Side-chain substitutions in a minibinder against YwnA

The site considered here on the HTH-type transcriptional regulator YwnA poses a mixed chemical problem. A polar stretch of helix and loop, bearing glutamates and threonines, lies beside a lysine and a pair of tyrosines. A binder must compensate for the water it displaces from the polar groups while also fitting against the aromatic rings.

Target sequence: MDTKFAQAIHALVYISETTEIASSQALAKSVGTNPSHIRKITSMLKQAALIESSQGKAGFTLVKPKESITLAEIYQAVHPDKYLFNLHQTPHPQCPIGKRISLVLKPTFDQFKQDLANSLGTKTLSQLIDDLYYSTNNSTL

Starting binder, 67 residues: MSYAAKLSADQRRVLYEAGREIIARKGKRATIDDVHERVRYLAKRDKVGGFDFFVFRRAIDEFLAAQ

The predicted pose of the binder on its target:
Amino acid sequence: MDTKFAQAIHALVYISETTEIASSQALAKSVGTNPSHIRKITSMLKQAALIESSQGKAGFTLVKPKESITLAEIYQAVHPDKYLFNLHQTPHPQCPIGKRISLVLKPTFDQFKQDLANSLGTKTLSQLIDDLYYSTNNSTL
Amino acid sequence: MSYAAKLSADQRRVLYEAGREIIARKGKRATIDDVHERVRYLAKRDKVGGFDFFVFRRAIDEFLAAQ
């Protein structure tokens, strides 16, 4: 599941930075996956209005500047059913813990989901691309 | 050896053409991204490929630093 997030980021970096036509074939080669899988990723990114097909060419372009694309948008694009911290639905009804556990866990999981959404919303594709270029130069990572 | 030396002759030509155009337009306000975006355009126009992203970005940085 987290593989889709990483693959989407990789595809967007390629589309943003490449000097070649960012075709599905080029993306599949760069990401290291099959063309069918990359078409699923690009379809999700297109439905989320993050990429579009180039007029008269095979290839993709960003819909908006890389500075305006948050990691939260990318995450949402490839995880449409966001049950990151799922509550189990049918605890044993006679268990005292089972009766209460959803009431206790729900606020905690809601807090974690909010914290993740806030964190992902503060980082852009541009910042990640900058980190990529500078980490290889500085060897800080 | 400089990062520009790691580029092919066609890749260097495209980078320097882009860099000169951006410097003429923006002078010292030119950024790596300005030159990068212009290289993307010129490389597609001239069908010059095979850029290593990291070598190419550092070559732009070297070019701008020498201005």
């Amino acid at each position: 599941m987290d593989t889709k997030f990483a693959q989407a980021i990789h595809a967007l970096v390629y589309i943003s930075e490449t000097t070649e036509i960012a075709s599905s074939q080029a993306l599949a080669k760069s990401v290291g996956t099959n063309p069918s899988h990359i078409r699923k990723i690009t379809s999700m990114l297109k439905q989320a209005a993050l990429i579009e097909s180039s007029q008269g060419k095979a290839g993709f372009t960003l819909v908006k500047p890389k500075e305006s694309i948050t990691l939260a948008e990318i995450y949402q694009a490839v995880h449409p059913d966001k049950y990151l911290f799922n509550l189990h639905q049918t605890p044993h009804p006679q268990c005292p813990i089972g009766k209460r556990i959803s009431l206790v866990l729900k606020p905690t999981f809601d807090q974690f989901k909010q914290d993740l959404a806030n964190s992902l919303g503060t980082k852009t594709l541009s910042q990640l691309i900058d980190d990529l270029y500078y980490s290889t130069n500085n060897s800080t990572l | 050896m400089s990062y520009a030396a790691k580029l092919s002759a066609d890749q260097r030509r495209v980078l320097y053409e882009a860099g000169r155009e951006i410097i003429a337009r923006k002078g010292k306000r030119a950024t790596i991204d300005d030159v990068h975006e212009r290289v993307r355009y010129l490389a597609k126009r001239d069908k010059v490929g095979g850029f290593d992203f990291f070598v190419f970005r550092r070559a732009i940085d070297e070019f701008l630093a020498a201005q």

All structures and binding effects described here are predicted by computation, and none has been measured in a laboratory. Each variant is made from the best design so far, called the template, and compared with it. Target residues are always labelled as such; all others belong to the binder.

1. K44R and R58H together are predicted to be tolerated, and the starting design remains the template. In helix 2, Lys44 rests against target Thr19 and Glu20, whereas Arg44 hydrogen-bonds to their backbone. In helix 3, His58 gives up the hydrogen bonds from Arg58 to target Thr136 and the target Tyr133 backbone. Arg40 also loses some packing, so gains and losses may cancel.

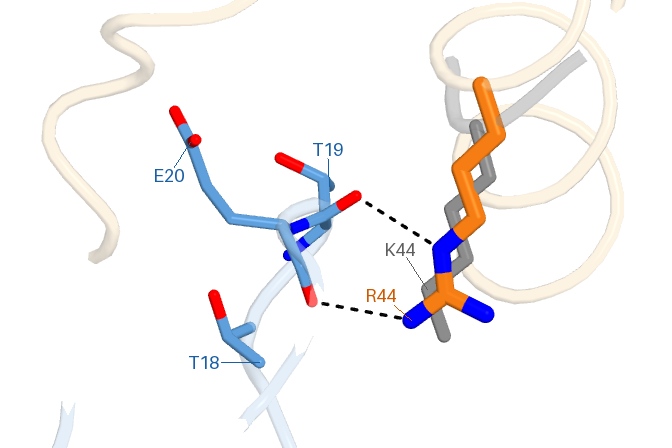
K44R beside target Thr18, Thr19 and Glu20, with the old side chain gray, the new one orange and target residues blue. The close-ups each come from a single predicted structure, whose polar contacts are dashed; some don't hold up in repeat predictions, and the text doesn't count them.

2. The variant with E21Y, F53L and F54V ranks higher and becomes the template. In helix 3, Phe53 lies against target Glu17, Thr18 and Tyr133, while Leu53 keeps only the glutamate contact. Val54 largely withdraws from target Leu132 and Tyr133, and position 21 in helix 1 has no lasting contact before or after. Reduced packing does not explain the gain, and no single substitution can be credited.

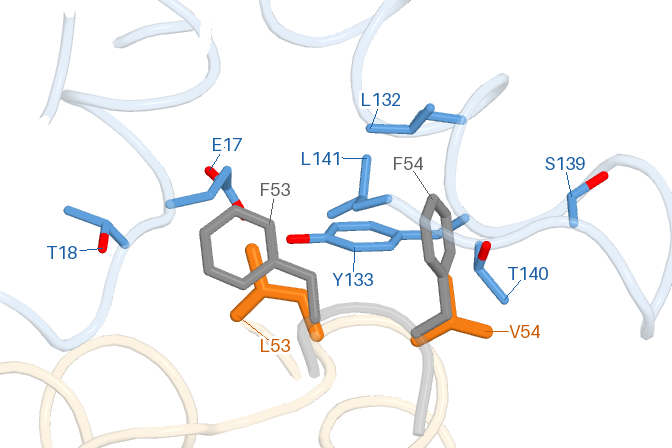
F53L and F54V with target residues including Glu17, Thr18, Leu132 and Tyr133.

3. V54L with R57L gives a large predicted loss. In the template, Val54 only grazes the target, but Arg57 in helix 3 lies against target Tyr133, close to the like charge of target Lys66. The variant cannot be placed reliably, so its contacts are unknown. Any relief of charge repulsion appears insufficient to offset the cost of these substitutions.

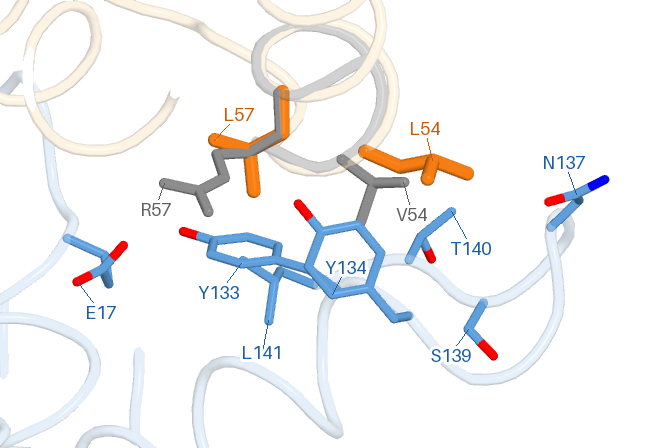
R57L and V54L overlaid on the template's pose, near target Glu17, Tyr133, Tyr134 and Leu141.

4. Combining H36K and R57I is expected to hurt severely. His36 in helix 2 normally touches target Glu17 and hydrogen-bonds to its backbone. No dependable complex emerges for the variant. A flexible lysine may reproduce the histidine's geometry poorly, although the removal of Arg57 could equally be responsible.

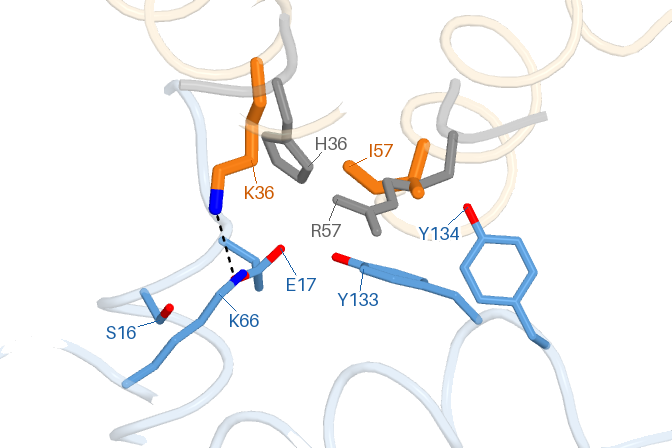
H36K and R57I with target Ser16, Glu17, Lys66, Tyr133 and Tyr134.

5. K44R, K47G and R58H leave the ranking essentially unchanged and are not kept. Arg44 again bonds to the backbone of target Thr19 and Glu20, and His58 exchanges a backbone bond at target Tyr133 for contact with target Tyr134. Loop position 47 makes no steady contact in either form. Elsewhere, Phe56 meets target Thr19 while Arg40 loses its bond to target Ile15, suggesting another even trade.

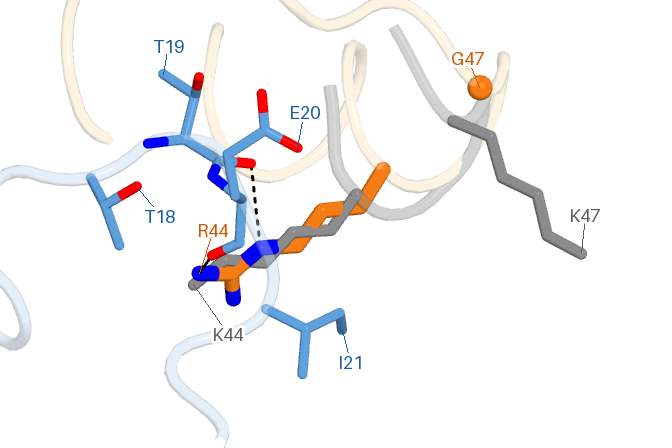
K44R and K47G with the target loop from Thr18 to Ile21.

6. With H36D, V48T and R58F, the design ranks far lower. The substitutions remove the side chains that bond to the backbone of target Glu17 and Tyr133, whereas loop residue Val48 has no stable contact to lose. The new binding geometry is uncertain, but Asp36 would plausibly be repelled by target Glu17, and a phenylalanine side chain cannot replace the hydrogen bond from Arg58.

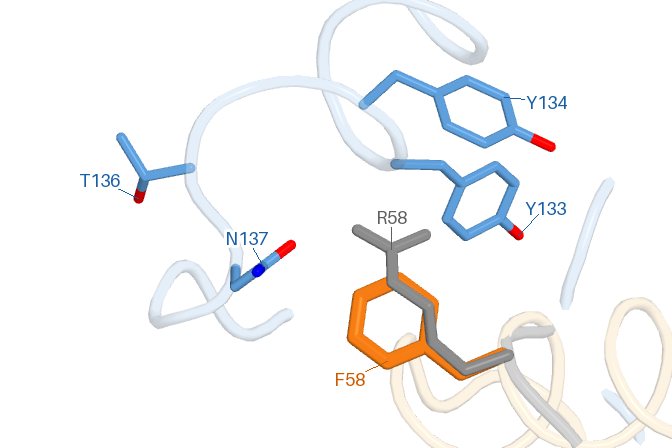
R58F superimposed on the template's pose, beside target Tyr133, Tyr134, Thr136 and Asn137.

7. The set R40K, K44Q and L53D is predicted to be highly damaging. Arg40 in helix 2 hydrogen-bonds to the backbone of target Ile15, Ser16 and Thr18, where a helix gives way to a loop. Its broad guanidinium group can span carbonyls in a way that lysine's amine cannot easily copy. The variant also replaces Lys44 at the target loop and puts an acid where Leu53 meets target Glu17. Without a trustworthy pose, each of these explanations remains tentative.

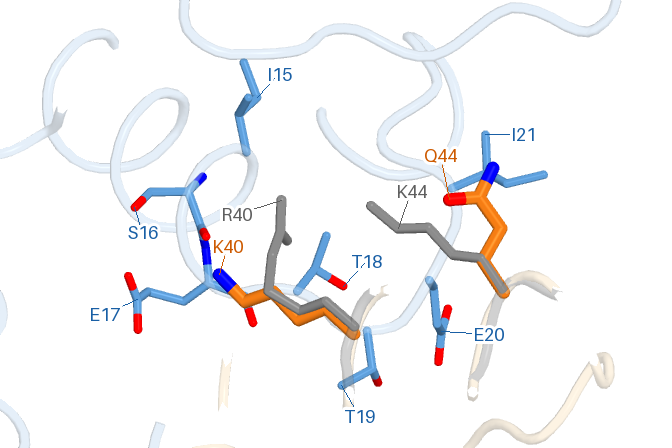
R40K and K44Q placed on the template's pose, with target Ile15 through Ile21.

8. K44N alone is predicted to be neutral, so the template stands. The shorter asparagine loses the lysine's packing against target Thr19 and Glu20 and only brushes the loop, while Phe56 gains contact with target Thr19. Neither the length nor the charge of Lys44 seems essential in this setting.

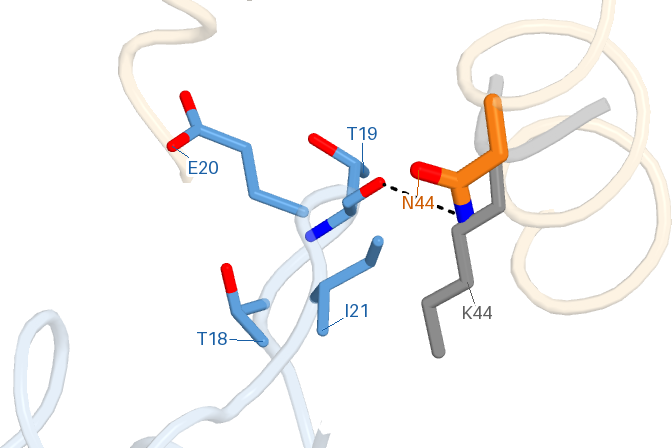
K44N next to target Thr18, Thr19, Glu20 and Ile21.

9. I32A with K44R brings a predicted gain, and both enter the template. Position 32 in helix 2 makes only marginal contact with target Tyr134 before and after. Arg44 replaces the lysine's packing with a hydrogen bond to the backbone of target Glu20. Elsewhere, Arg57 gains a salt bridge to target Glu17, and both Arg57 and Asp61 bond to target Tyr134. Since K44R gives no net gain in variants 1 and 5, the smaller Ala32 may help by letting helix 3 settle differently, but its effect is not isolated.

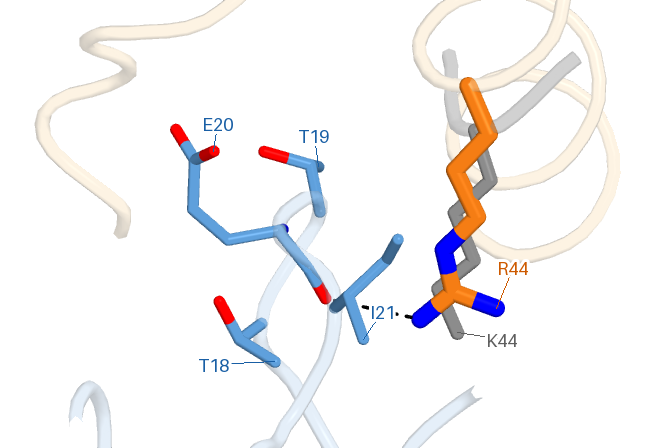
K44R alongside target Thr18 through Ile21.

10. R44W paired with R57Y ranks far below the template, and no convincing binding arrangement is found. The aromatic residues replace both the arginine that bonds to the backbone of target Glu20 and the one that pairs with target Glu17. Lost positive charge near these glutamates and poorly accommodated rings are both possible causes.

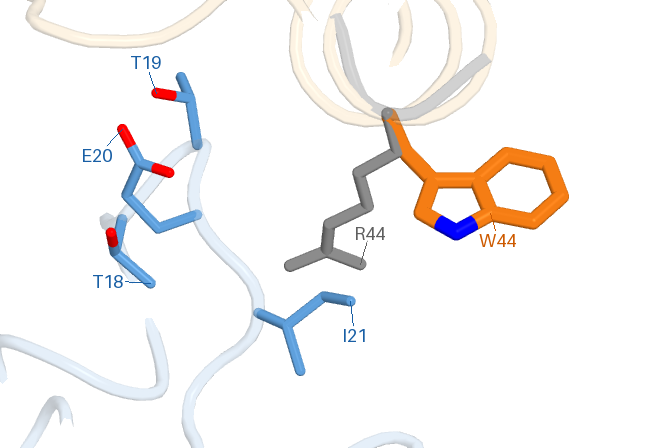
R44W laid over the template's pose, near target Thr18 through Ile21.

11. F56L is predicted to be advantageous and is carried forward. Phe56 in helix 3 sits against target Thr19, which the smaller leucine scarcely reaches. Meanwhile Arg44 gains a bond to the backbone of target Thr18, and Arg57 switches from hydrogen bonding with target Tyr134 to lying against it. The gain belongs to this one substitution, perhaps because less bulk lets the target loop fit better against helix 2.

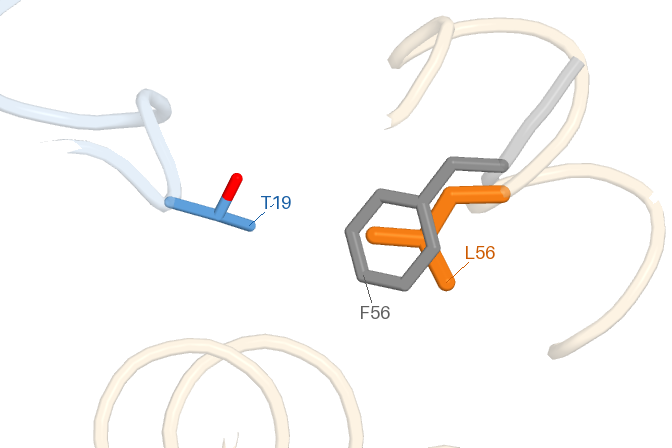
F56L beside target Thr19.

12. R40E, G49L and F51Y produce a steep predicted loss. In the template's loop, Gly49 skims target Glu20 and Phe51 contacts target Thr19. The variant's placement is unresolved, but a carboxylate at position 40 cannot donate the arginine's hydrogen bonds to backbone carbonyls. Losing the flexibility of Gly49 may add to the cost.

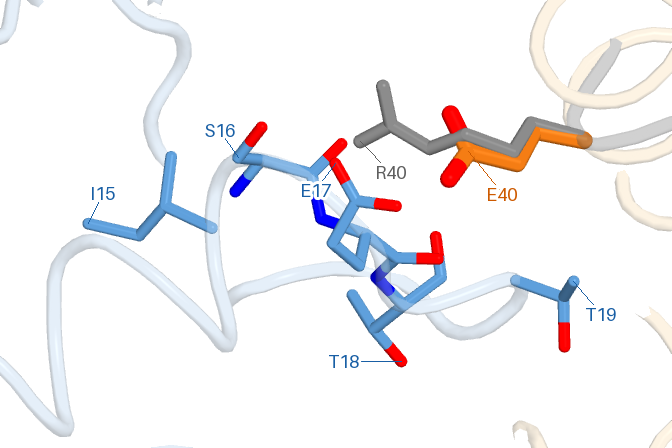
R40E overlaid on the template's pose, with target Ile15 through Thr19.

13. Together, R40A, L53F and D61L are expected to hurt greatly. Ala40 still touches target Thr19 but makes none of the arginine's backbone bonds. Leu61 in helix 3 retains contact with target Tyr134 without the aspartate's hydrogen bond, and Arg44 loses contact with target Ile21. Phe53 adds target Tyr14 to the leucine's contacts, but the extra packing apparently cannot make up for the lost polar interactions.

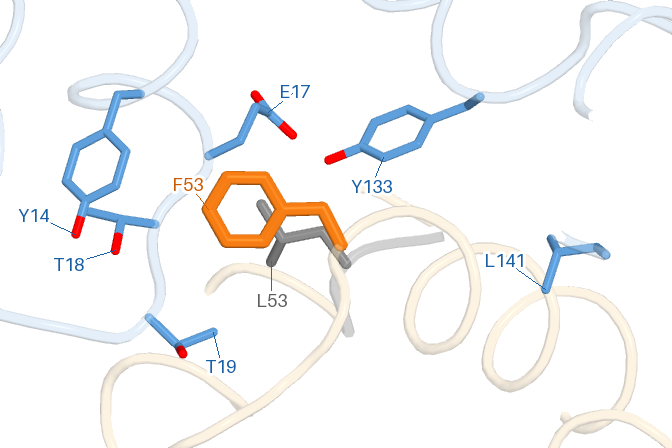
L53F among target residues including Tyr14, Glu17, Thr18 and Tyr133.

14. L56D with R57E is predicted to be strongly damaging, and the complex cannot be modelled with confidence. Charge reversal at position 57 removes the salt-bridge partner of target Glu17 and probably introduces repulsion, despite the nearby target Lys66. Asp56 adds another negative charge where leucine lightly touches target Thr19.

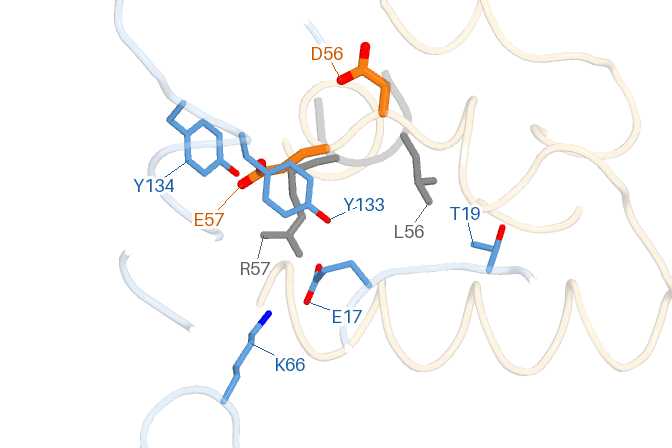
R57E and L56D set on the template's pose, with target Glu17, Thr19, Lys66, Tyr133 and Tyr134.

15. The variant carrying S2P, K47G and R58H ranks about level with the template and is set aside. Loop positions 2 and 47 have no persistent target contact in either design. His58 preserves the backbone bond to target Tyr133 and also meets target Tyr134, which may explain why it can stand in for arginine.

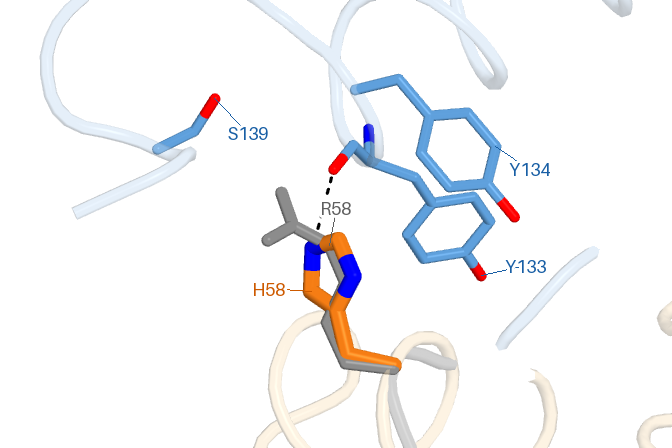
R58H near target Tyr133, Tyr134 and Ser139.

16. R40N and R58A result in a large predicted loss. The short Asn40 keeps the backbone bond to target Thr18 but loses those to target Ile15 and Ser16, and Ala58 loses its hold on target Tyr133. New bonds from Arg44 to target Thr19 and from Arg57 to target Tyr134 do not appear to compensate. Position 40 is the likelier cause, since variant 5 loses the same bond at position 58 without a net penalty.

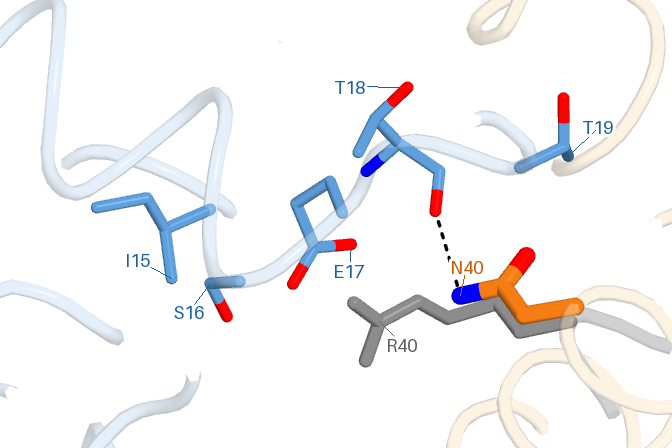
R40N beside target Ile15 through Thr19.

17. D52T is predicted to be tolerated, with no gain, and is not adopted. Neither aspartate nor threonine at this loop position engages the target steadily, which is consistent with the unchanged ranking.

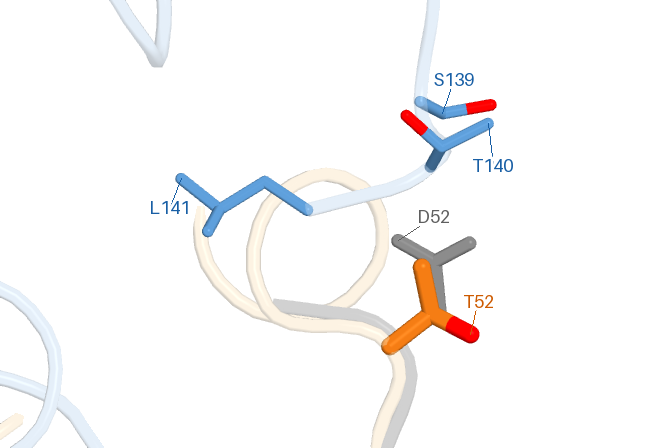
D52T with target Ser139, Thr140 and Leu141.

The best design overall is variant 11, which carries E21Y, I32A, K44R, F53L, F54V and F56L. It ranks far above the start, and its interface is predicted with confidence.

Final binder: MSYAAKLSADQRRVLYEAGRYIIARKGKRATADDVHERVRYLARRDKVGGFDLVVLRRAIDEFLAAQ

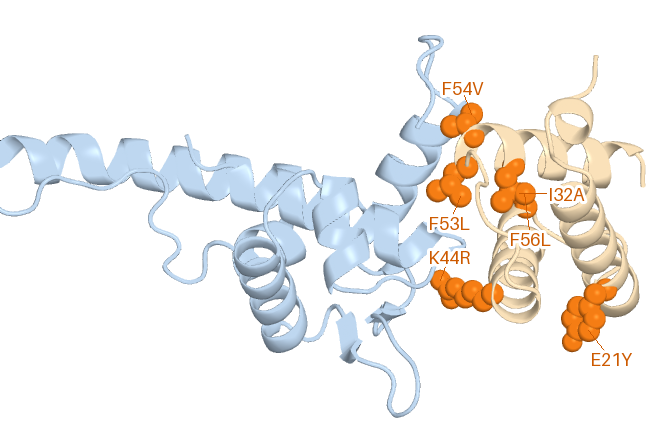
The final complex, with the target pale blue, the binder pale orange and side chains that differ from the start as orange spheres.

The predictions favor a binder that offers hydrogen-bonding partners to the target backbone from Ile15 to Glu20. Arg40 appears central, supported by His36, Arg44 and the backbone of Gly50, with Phe51 against target Thr19. On helix 3, Arg57 pairs with target Glu17 and lies along target Tyr133 and Tyr134, while Asp61 bonds to the latter and position 58 accepts arginine or histidine. Asp33 forms a salt bridge with target Lys66, although no variant tests it.

Around these polar contacts, modest nonpolar side chains are favored: leucine at 56 and, on the weaker evidence of combined substitutions, leucine at 53, valine at 54 and alanine at 32. The predictions argue against introducing acids near target Glu17 and its adjoining loop. They also favor keeping His36, Arg40 and Arg57, since every variant that replaces one ranks far lower, though always in company with other substitutions.